Mutating a minibinder against a DUF3823 domain-containing protein

The target was a DUF3823 domain-containing protein from Dysgonomonas, or possibly one domain of it.

Target sequence: MKKIFKYLFFITIAFTVTSCMTDIDDFDSPKETLKGTVYDKFTGKPMMTETGHMRIKLEELSWSDTPTPQYFGNKQDGTYFNSMIFKGHYRVTLENGPFVPIDPVEIDIKGTVTQDFTVEPYLHLEITDIIQNGTSATVKFKISSEVDMYQVTDAKVFVNNTSFVGNGAYISDYGRNELDLKGMTNATIYATEHSMTIDGLKSGRKFYLRAGARVADPIVKGYNYSEIKEITIP

Starting binder sequence: MEEKEELKKELRELLQKAYREIFYFYMNLDFIASSFYGNKNPEDRPEEFIKNLKYALEKFEERMEEITIKAIEILEKIKKQ

Here is the predicted structure of the unmutated complex.
């Protein structure tokens, strides 16, 4: 209650100052564009991810030494796009993804600017086989890592009826297919072909399948993903 | 001699700063809400949501207080001219 009144007071002061100044339409508007791709260092391709899995942090350094950040998320194809940015000098940080943290970059944003990032994902996953049996599908996959930084904790197969597939986009009826891997060493996990069976897939439908696995990062609780595989259940 | 015009320029710059801070606060609330309601895995969100909301409110309060104090000082100087 007291904090809400304080915010209304601040907003009122800002509008009062505006009312005394009639030339407000000459202010800069947030019309600049920042876009780019987050690349996997080890594959040279866009990182396997899901919508909003990581965030881009913008800090307008030309505005303040301690700027209020602006955040926005990525697309599933590993790209990002924001067209509501004030022109200026920025510190850009890529955060919260399942990869080794990287240093921020400083750039000028005026017009349309492309800024790519290259990251080291904690894990790589590959679906090695999908075995269909009636309304069931058994997904086989492998987990590997170039960095082997944290204990692998769990894996899951995600199922959706659209091509957007991950922890934020899956059919709940099929979301109980999880593996607890905490009892295995990473070496054993990497040497094992993991297997999960999905039952009760509706006949005459197309499904999109994706394997994911997580590490024991104390801050980031996000999956690394395989490619998406499409199947049709007769 | 033209101190009043310089004070009016400073006031206009502070007003622009206030608009940008309101914009950043709004965009951060929109991002926080989208992140919370757009996902099926709530155990990944509750503590992060609370942390992010507190941070957004603290930054907004800090910036608006700084701007408000300076704006009042400038208005007092203009009034005394």
């Amino acid at each position: 209650m007291k904090k809400i009144f304080k915010y209304l007071f601040f907003i009122t002061i800002a509008f009062t100052v505006t009312s005394c100044m009639t030339d407000i339409d000459d202010f800069d508007s947030p019309k600049e564009t920042l876009k780019g791709t987050v690349y996997d260092k080890f594959t040279g391709k866009p990182m396997m991810t899901e919508t909003g899995h990581m965030r881009i942090k913008l800090e307008e350094l030309s505005w303040s030494d301690t700027p209020t950040p602006q955040y926005f998320g990525n697309k599933q194809d590993g790209t990002y796009f924001n067209s509501m940015i004030f022109k200026g000098h920025y510190r850009v940080t890529l955060e919260n993804g399942p990869f080794v943290p990287i240093d921020p970059v400083e750039i000028d944003i005026k017009g349309t600017v492309t800024q790519d990032f290259t990251v080291e994902p904690y894990l790589h996953l590959e679906i090695t086989d999908i075995i269909q049996n009636g309304t069931s599908a058994t997904v086989k996959f492998k987990i590997s890592s170039e960095v082997d930084m944290y204990q692998v904790t769990d894996a899951k197969v995600f199922v959706n009826n659209t091509s957007f597939v991950g922890n934020g986009a899956y059919i709940s009826d099929y979301g109980r297919n999880e593996l607890d891997l905490k009892g295995m060493t990473n070496a054993t996990i990497y040497a094992t072909e993991h297997s999960m069976t999905i039952d009760g897939l509706k006949s005459g439908r197309k499904f999109y399948l994706r394997a994911g696995a997580r590490v024991a990062d104390p801050i980031v609780k996000g999956y690394n993903y395989s490619e998406i595989k499409e199947i049709t259940i007769p | 001699m033209e101190e009043k015009e310089e004070l009016k320029k400073e006031l206009r710059e502070l007003l622009q700063k206030a608009y940008r801070e309101i914009f950043y606060f709004y965009m951060n609330l929109d991002f926080i809400a989208s992140s919370f309601y757009g996902n099926k895995n709530p155990e990944d969100r509750p503590e992060e949501f609370i942390k992010n909301l507190k941070y957004a409110l603290e930054k907004f309060e800090e910036r608006m207080e700084e701007i408000t104090i300076k704006a009042i000082e400038i208005l007092e100087k203009i009034k005394k001219q």

All structures and binding effects were computed rather than measured, and could be mistaken.

The first variant changed binder glycine 38, which grazed the target's Gly168 from the end of helix 1, to asparagine. Relative to the starting design, this was predicted to disfavor complex formation. Asn38 made only the same faint contact, while binder Lys40 and Lys59 lost hydrogen bonds. The added side chain may have disturbed the nearby loop without gaining anything.

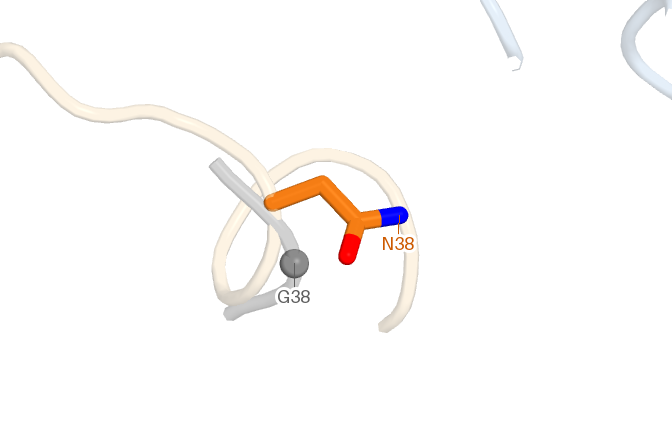
Glycine 38 to asparagine, with the old residue gray and the new one orange; target residues, blue in close-ups, are too distant to appear here. These views use one predicted model apiece and draw its polar contacts as dashes; only those that persist from model to model count as bonds in the text.

The next variant changed glutamate 21 to serine, isoleucine 22 to threonine and leucine 57 to valine. Only Glu21 had steady contacts, hydrogen bonding to the target's Trp63 and Thr68. With these mutations, the binder was expected to bind worse. Ser21 merely brushed Trp63, Thr22 brushed the target's Ile11, and Val57 stayed clear. Serine was probably too short to keep the hydrogen bonds, though any of the mutations could have contributed.

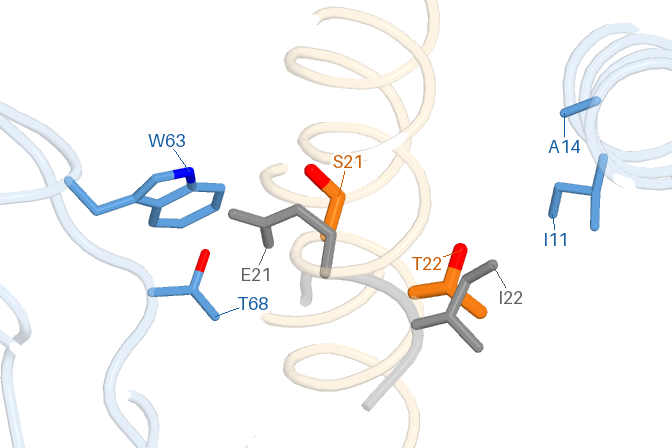
Glutamate 21 to serine and isoleucine 22 to threonine, with target Ile11, Ala14, Trp63 and Thr68.

Arginine 20 to valine, lysine 59 to glutamate and alanine 71 to lysine were tried together. Arg20 formed salt bridges with the target's Asp28 and Glu60 and lay against Trp63 and Phe86. In helix 2, Lys59 contacted the target's Thr66 and Thr68, while Ala71 had no steady partner. This variant performed far worse in the predictions than the starting design. No reliable binding arrangement emerged. Losing the salt bridges was a plausible cause, but no mutation was isolated.

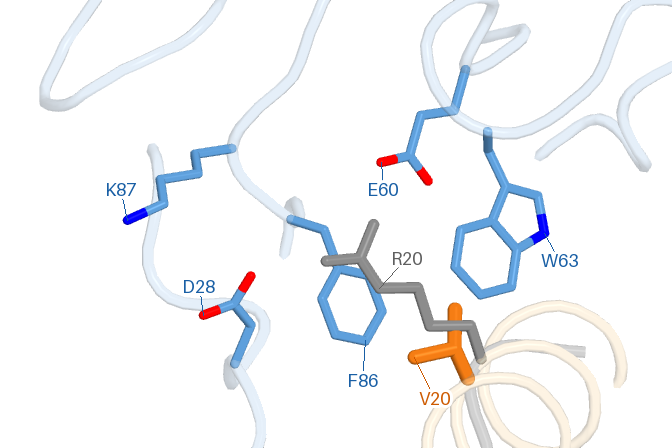
Arginine 20 to valine, overlaid on the earlier design's pose, with target Asp28, Glu60, Trp63 and Phe86.

Tyrosine 24, which hydrogen bonded to the target's Glu60 and rested on Thr68, Gln70 and Phe86, was changed to isoleucine. Relative to the starting design, this was predicted to favor complex formation, and it was carried forward. Ile24 kept only the packing against Thr68 and Gln70, but binder Asn28 gained a hydrogen bond to the backbone of target Tyr71. The smaller side chain may have let the helix settle more snugly.

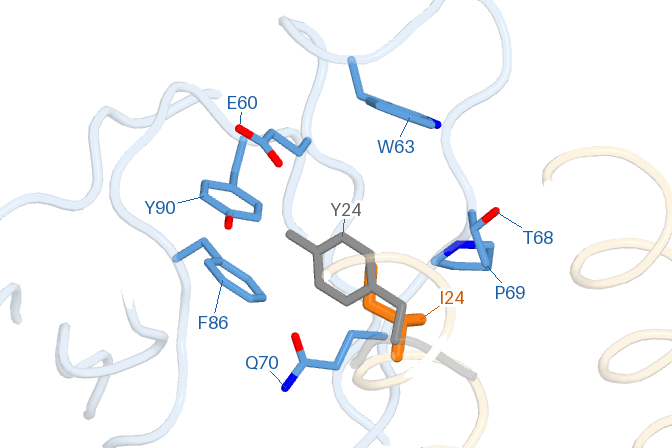
Tyrosine 24 to isoleucine, with target Glu60, Thr68, Gln70 and Phe86.

Phenylalanine 31, lying against the target's Arg55, Tyr71 and Phe72, was then changed to isoleucine. The binder was expected to bind worse than the best design so far, and the mutation was dropped. Ile31 retained only Phe72, suggesting that a short, branched side chain could not cover this patch as a flat ring did.

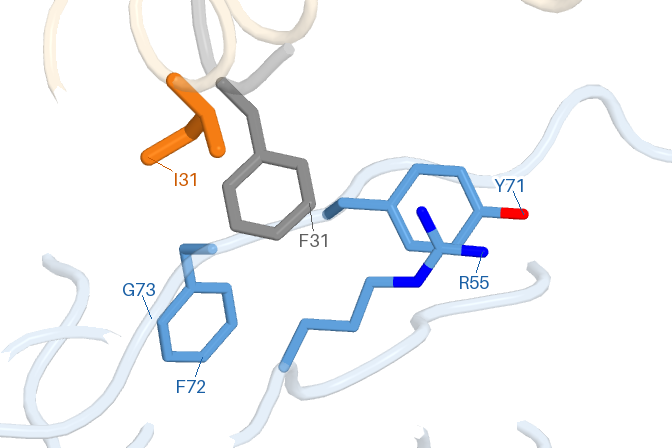
Phenylalanine 31 to isoleucine, with target Arg55, Tyr71, Phe72 and Gly73.

Leucine 11, in marginal contact with the target's Met21, was changed to phenylalanine. In the predictions, this variant performed on par with the best design so far, and it was not kept. Phe11 only skimmed the target's Phe9, so the position was probably too peripheral for extra bulk to help.

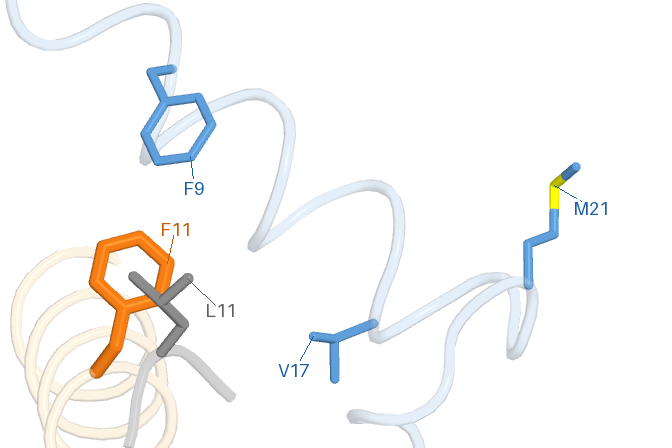
Leucine 11 to phenylalanine, with target Phe9, Val17 and Met21.

Arginine 12 was changed to lysine. The arginine packed against the target's Met21 and Phe27, hydrogen bonded to Thr22 and formed a salt bridge with Asp26. The mutation was predicted to favor complex formation and was carried forward. Lys12 kept the salt bridge and packed against Asp23 and Phe27. The binder shifted, its Gln16 reaching target Trp63 and its Asn41 hydrogen bonding to target Arg214. Other contacts were lost, however, so the source of the gain was unclear.

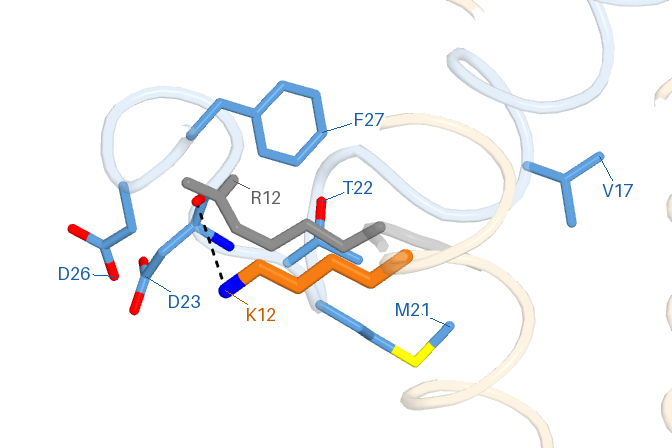
Arginine 12 to lysine, with target Met21, Thr22, Asp23, Asp26 and Phe27.

Another variant combined arginine 20 to lysine, phenylalanine 23 to histidine and lysine 40 to valine. Arg20 still paired with the target's Asp28 and Glu60, Phe23 sat against Pro30, Met84 and Phe86, and the backbone of loop residue Lys40 hydrogen bonded to Asn167. With these mutations, the binder was expected to bind better, and all three were kept. Lys20 retained the Glu60 salt bridge and packed against Trp63 and Phe86, while Val40 only grazed Asn167. His23 preserved the ring's packing and added a hydrogen bond to the Met84 backbone. That bond may have helped, but the credit could not be divided.

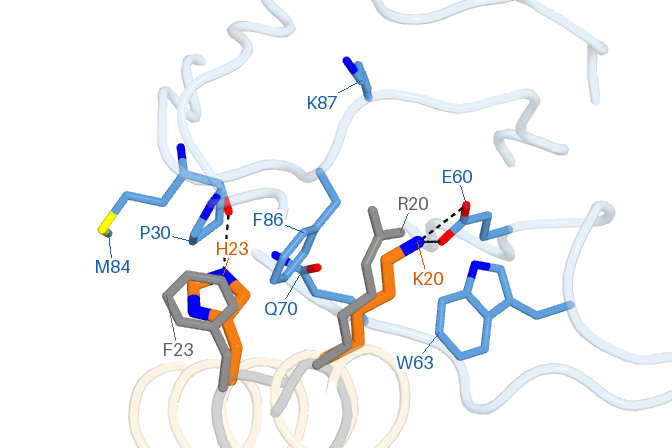
Phenylalanine 23 to histidine and arginine 20 to lysine, with target Pro30, Glu60, Trp63, Met84 and Phe86.

Phenylalanine 31, now touching the target's Gly73 as well as Arg55, Tyr71 and Phe72, was changed to tyrosine. The variant's predicted performance matched the best design so far, and phenylalanine stayed. Tyr31 covered the same patch apart from Gly73. Its hydroxyl found no partner, so the ring apparently did the work.

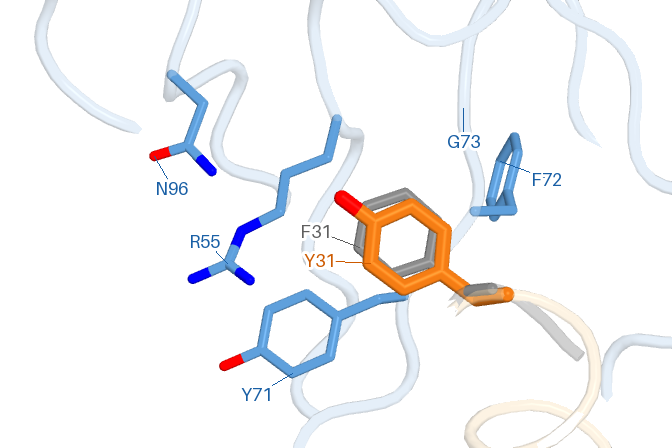
Phenylalanine 31 to tyrosine, with target Arg55, Tyr71, Phe72 and Gly73.

Lysine 17, which leaned on the target's Trp63, was changed to glutamine. This was predicted to leave complex formation essentially unaffected, and it was not adopted. Gln17 leaned on the same ring, suggesting that the contact did not depend on charge.

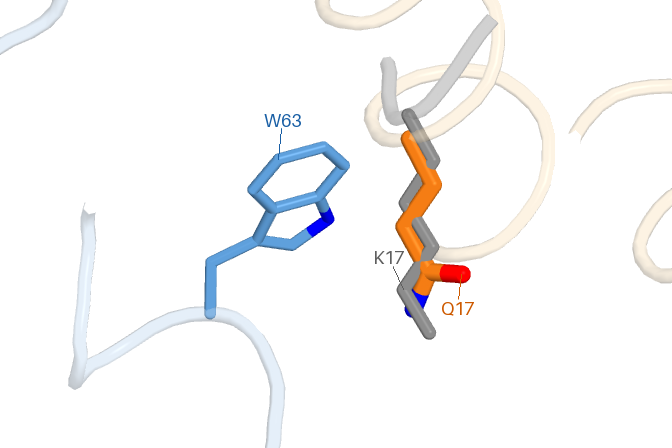
Lysine 17 to glutamine, with target Trp63.

Glutamine 16 was changed to asparagine. The glutamine packed against the target's Phe27, Asp28 and Trp63 and hydrogen bonded to the Asp28 backbone. With this mutation, the binder was expected to bind far worse, so glutamine remained. Asn16 held only Phe27. It offered the same amide on a chain one carbon shorter, which pointed to reach as the requirement.

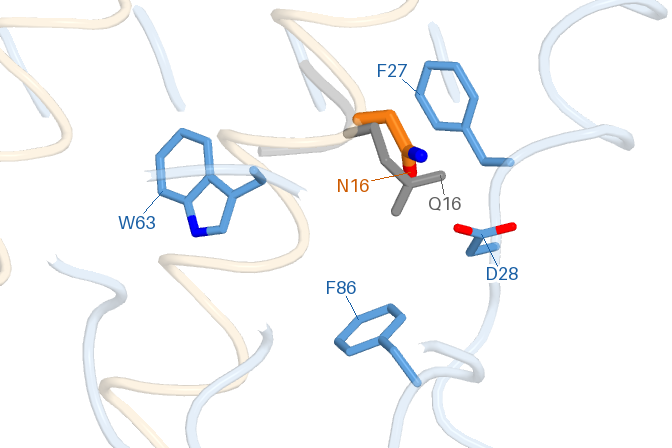
Glutamine 16 to asparagine, with target Phe27, Asp28 and Trp63.

Leucine 15, nestled among the target's Ala14, Phe15, Thr18 and Phe27, was changed to aspartate. This variant performed far worse in the predictions than the best design so far, and it was discarded. Asp15 made only glancing contacts, and binder Lys12 lost its packing against Phe27. A largely nonpolar site probably could not repay the cost of stripping water from a carboxylate.

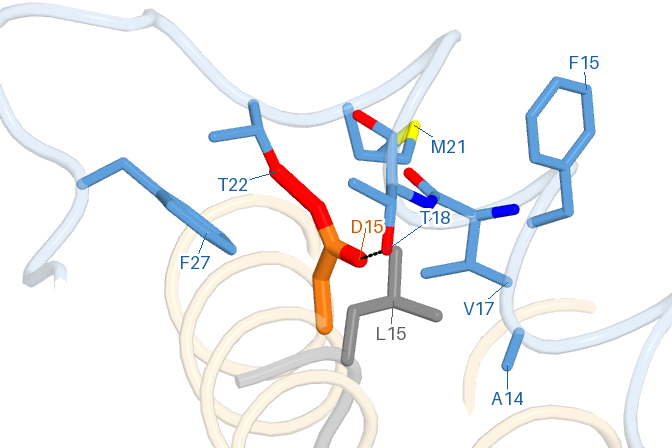
Leucine 15 to aspartate, with target Ala14, Phe15, Thr18 and Phe27.

Lysine 20, paired with the target's Glu60 and lying against Trp63 and Phe86, was changed to histidine. This was predicted to strongly disfavor complex formation, and lysine was retained. His20 still touched those residues, but a hydrogen bond replaced the salt bridge and the binder shifted. Histidine is short and mostly uncharged at neutral pH, so the site appeared to need a long, positive side chain, consistent with the earlier variant containing valine.

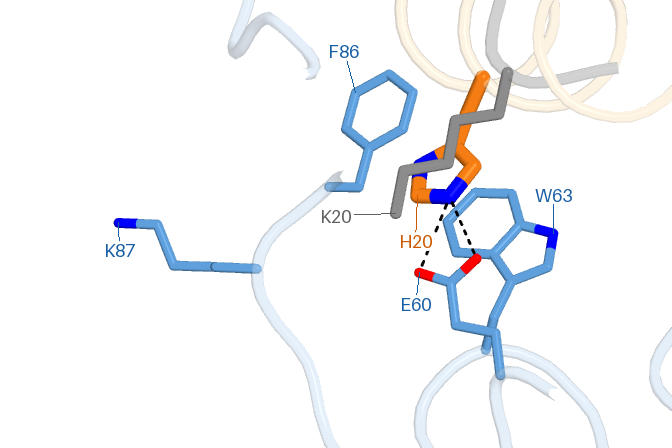
Lysine 20 to histidine, with target Glu60, Trp63 and Phe86.

In helix 2, methionine 64, which rested on the target's Tyr7, was changed to glutamate. The binder was expected to bind about equally well, and methionine was left in place. Glu64 packed against the target's Phe10 instead, and binder Glu61 gained a salt bridge with target Lys3, while some nearby packing was lost. The gains and losses may have cancelled.

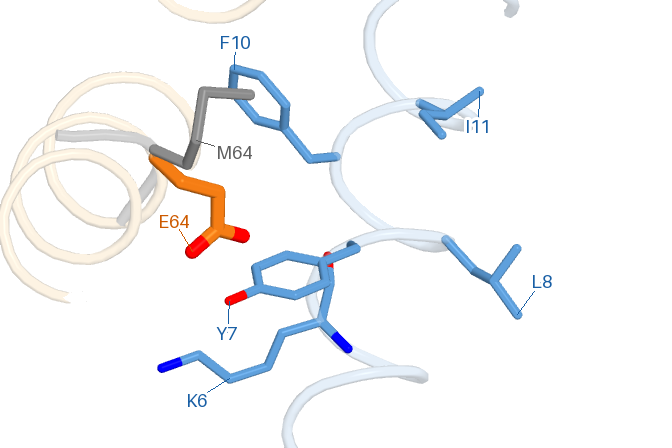
Methionine 64 to glutamate, with target Lys6, Tyr7, Phe10 and Ile11.

Serine 35, lightly touching the target's Thr51, Gly52, His53 and Gly73, was changed to proline. The variant's predicted performance fell far below the best design so far, and it was set aside. Pro35 had no lasting contact, and binder Gly38 and Asn39 lost their hydrogen bonds to the target's Asn167, His53 and Asn96. Proline cannot donate a backbone hydrogen bond and probably distorted the end of helix 1.

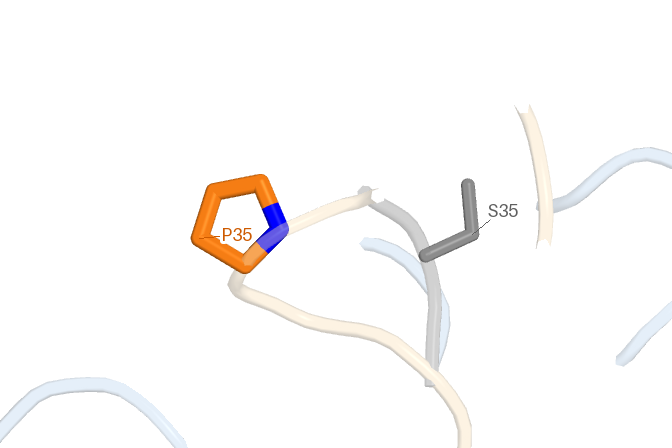
Serine 35 to proline, with the old binder overlaid on the new pose and no target residue near enough to draw.

Phenylalanine 31, still against the target's Arg55, Tyr71, Phe72 and Gly73, was changed to tryptophan. Relative to the best design so far, this was predicted to leave complex formation about the same, and it was not kept. Trp31 contacted the same residues as tyrosine had, suggesting that the patch suited an aromatic ring but did not reward a larger one.

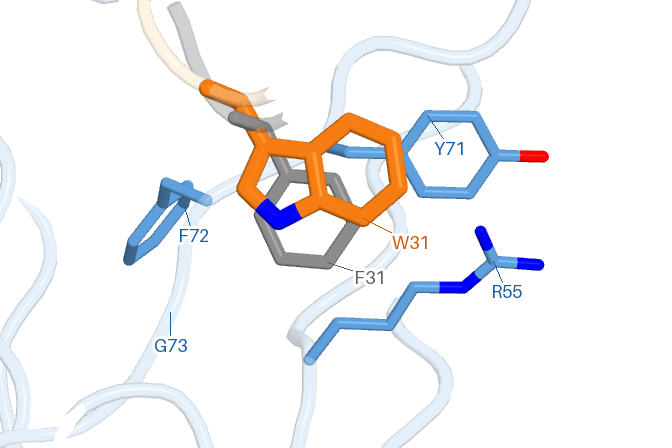
Phenylalanine 31 to tryptophan, with target Arg55, Tyr71, Phe72 and Gly73.

The best design overall carried Lys12, Lys20, His23, Ile24 and Val40. It was predicted to bind far better than the starting design, with a confidently modelled interface.

Final binder sequence: MEEKEELKKELKELLQKAYKEIHIFYMNLDFIASSFYGNVNPEDRPEEFIKNLKYALEKFEERMEEITIKAIEILEKIKKQ

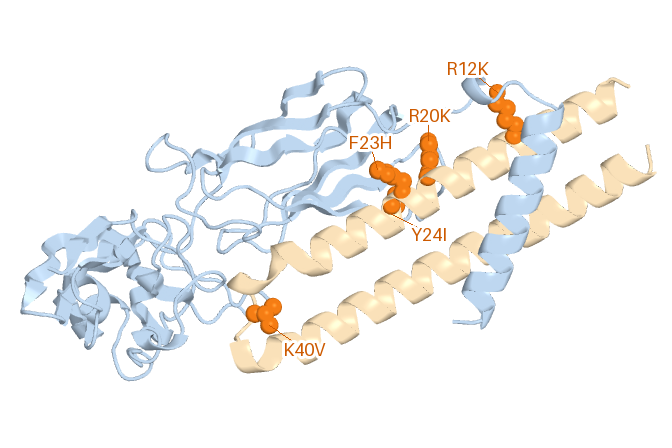
The final complex, with the target pale blue, the binder pale orange and the mutated side chains as orange spheres.

The predictions favored an interface carried mainly by binder helix 1. They called for nonpolar leucine at position 15 against the target's Phe15 and Phe27, glutamine at 16 to reach the Asp28 backbone, and a long, positive side chain at 20 beside Glu60. They preferred lysine to arginine at 12, near the target's Asp26, and isoleucine to tyrosine at 24, against Thr68 and Gln70. Phenylalanine, tyrosine and tryptophan all served at 31, over the target's Arg55, Tyr71 and Phe72. Histidine at 23 and glutamate at 21 looked useful, though neither was tested alone, while positions 11, 17 and 64 tolerated the mutations tried. The predictions argued against burying a charge at 15, shortening 16, giving up the charge at 20 or the ring at 31, and disturbing the end of helix 1 with proline at 35 or asparagine at 38.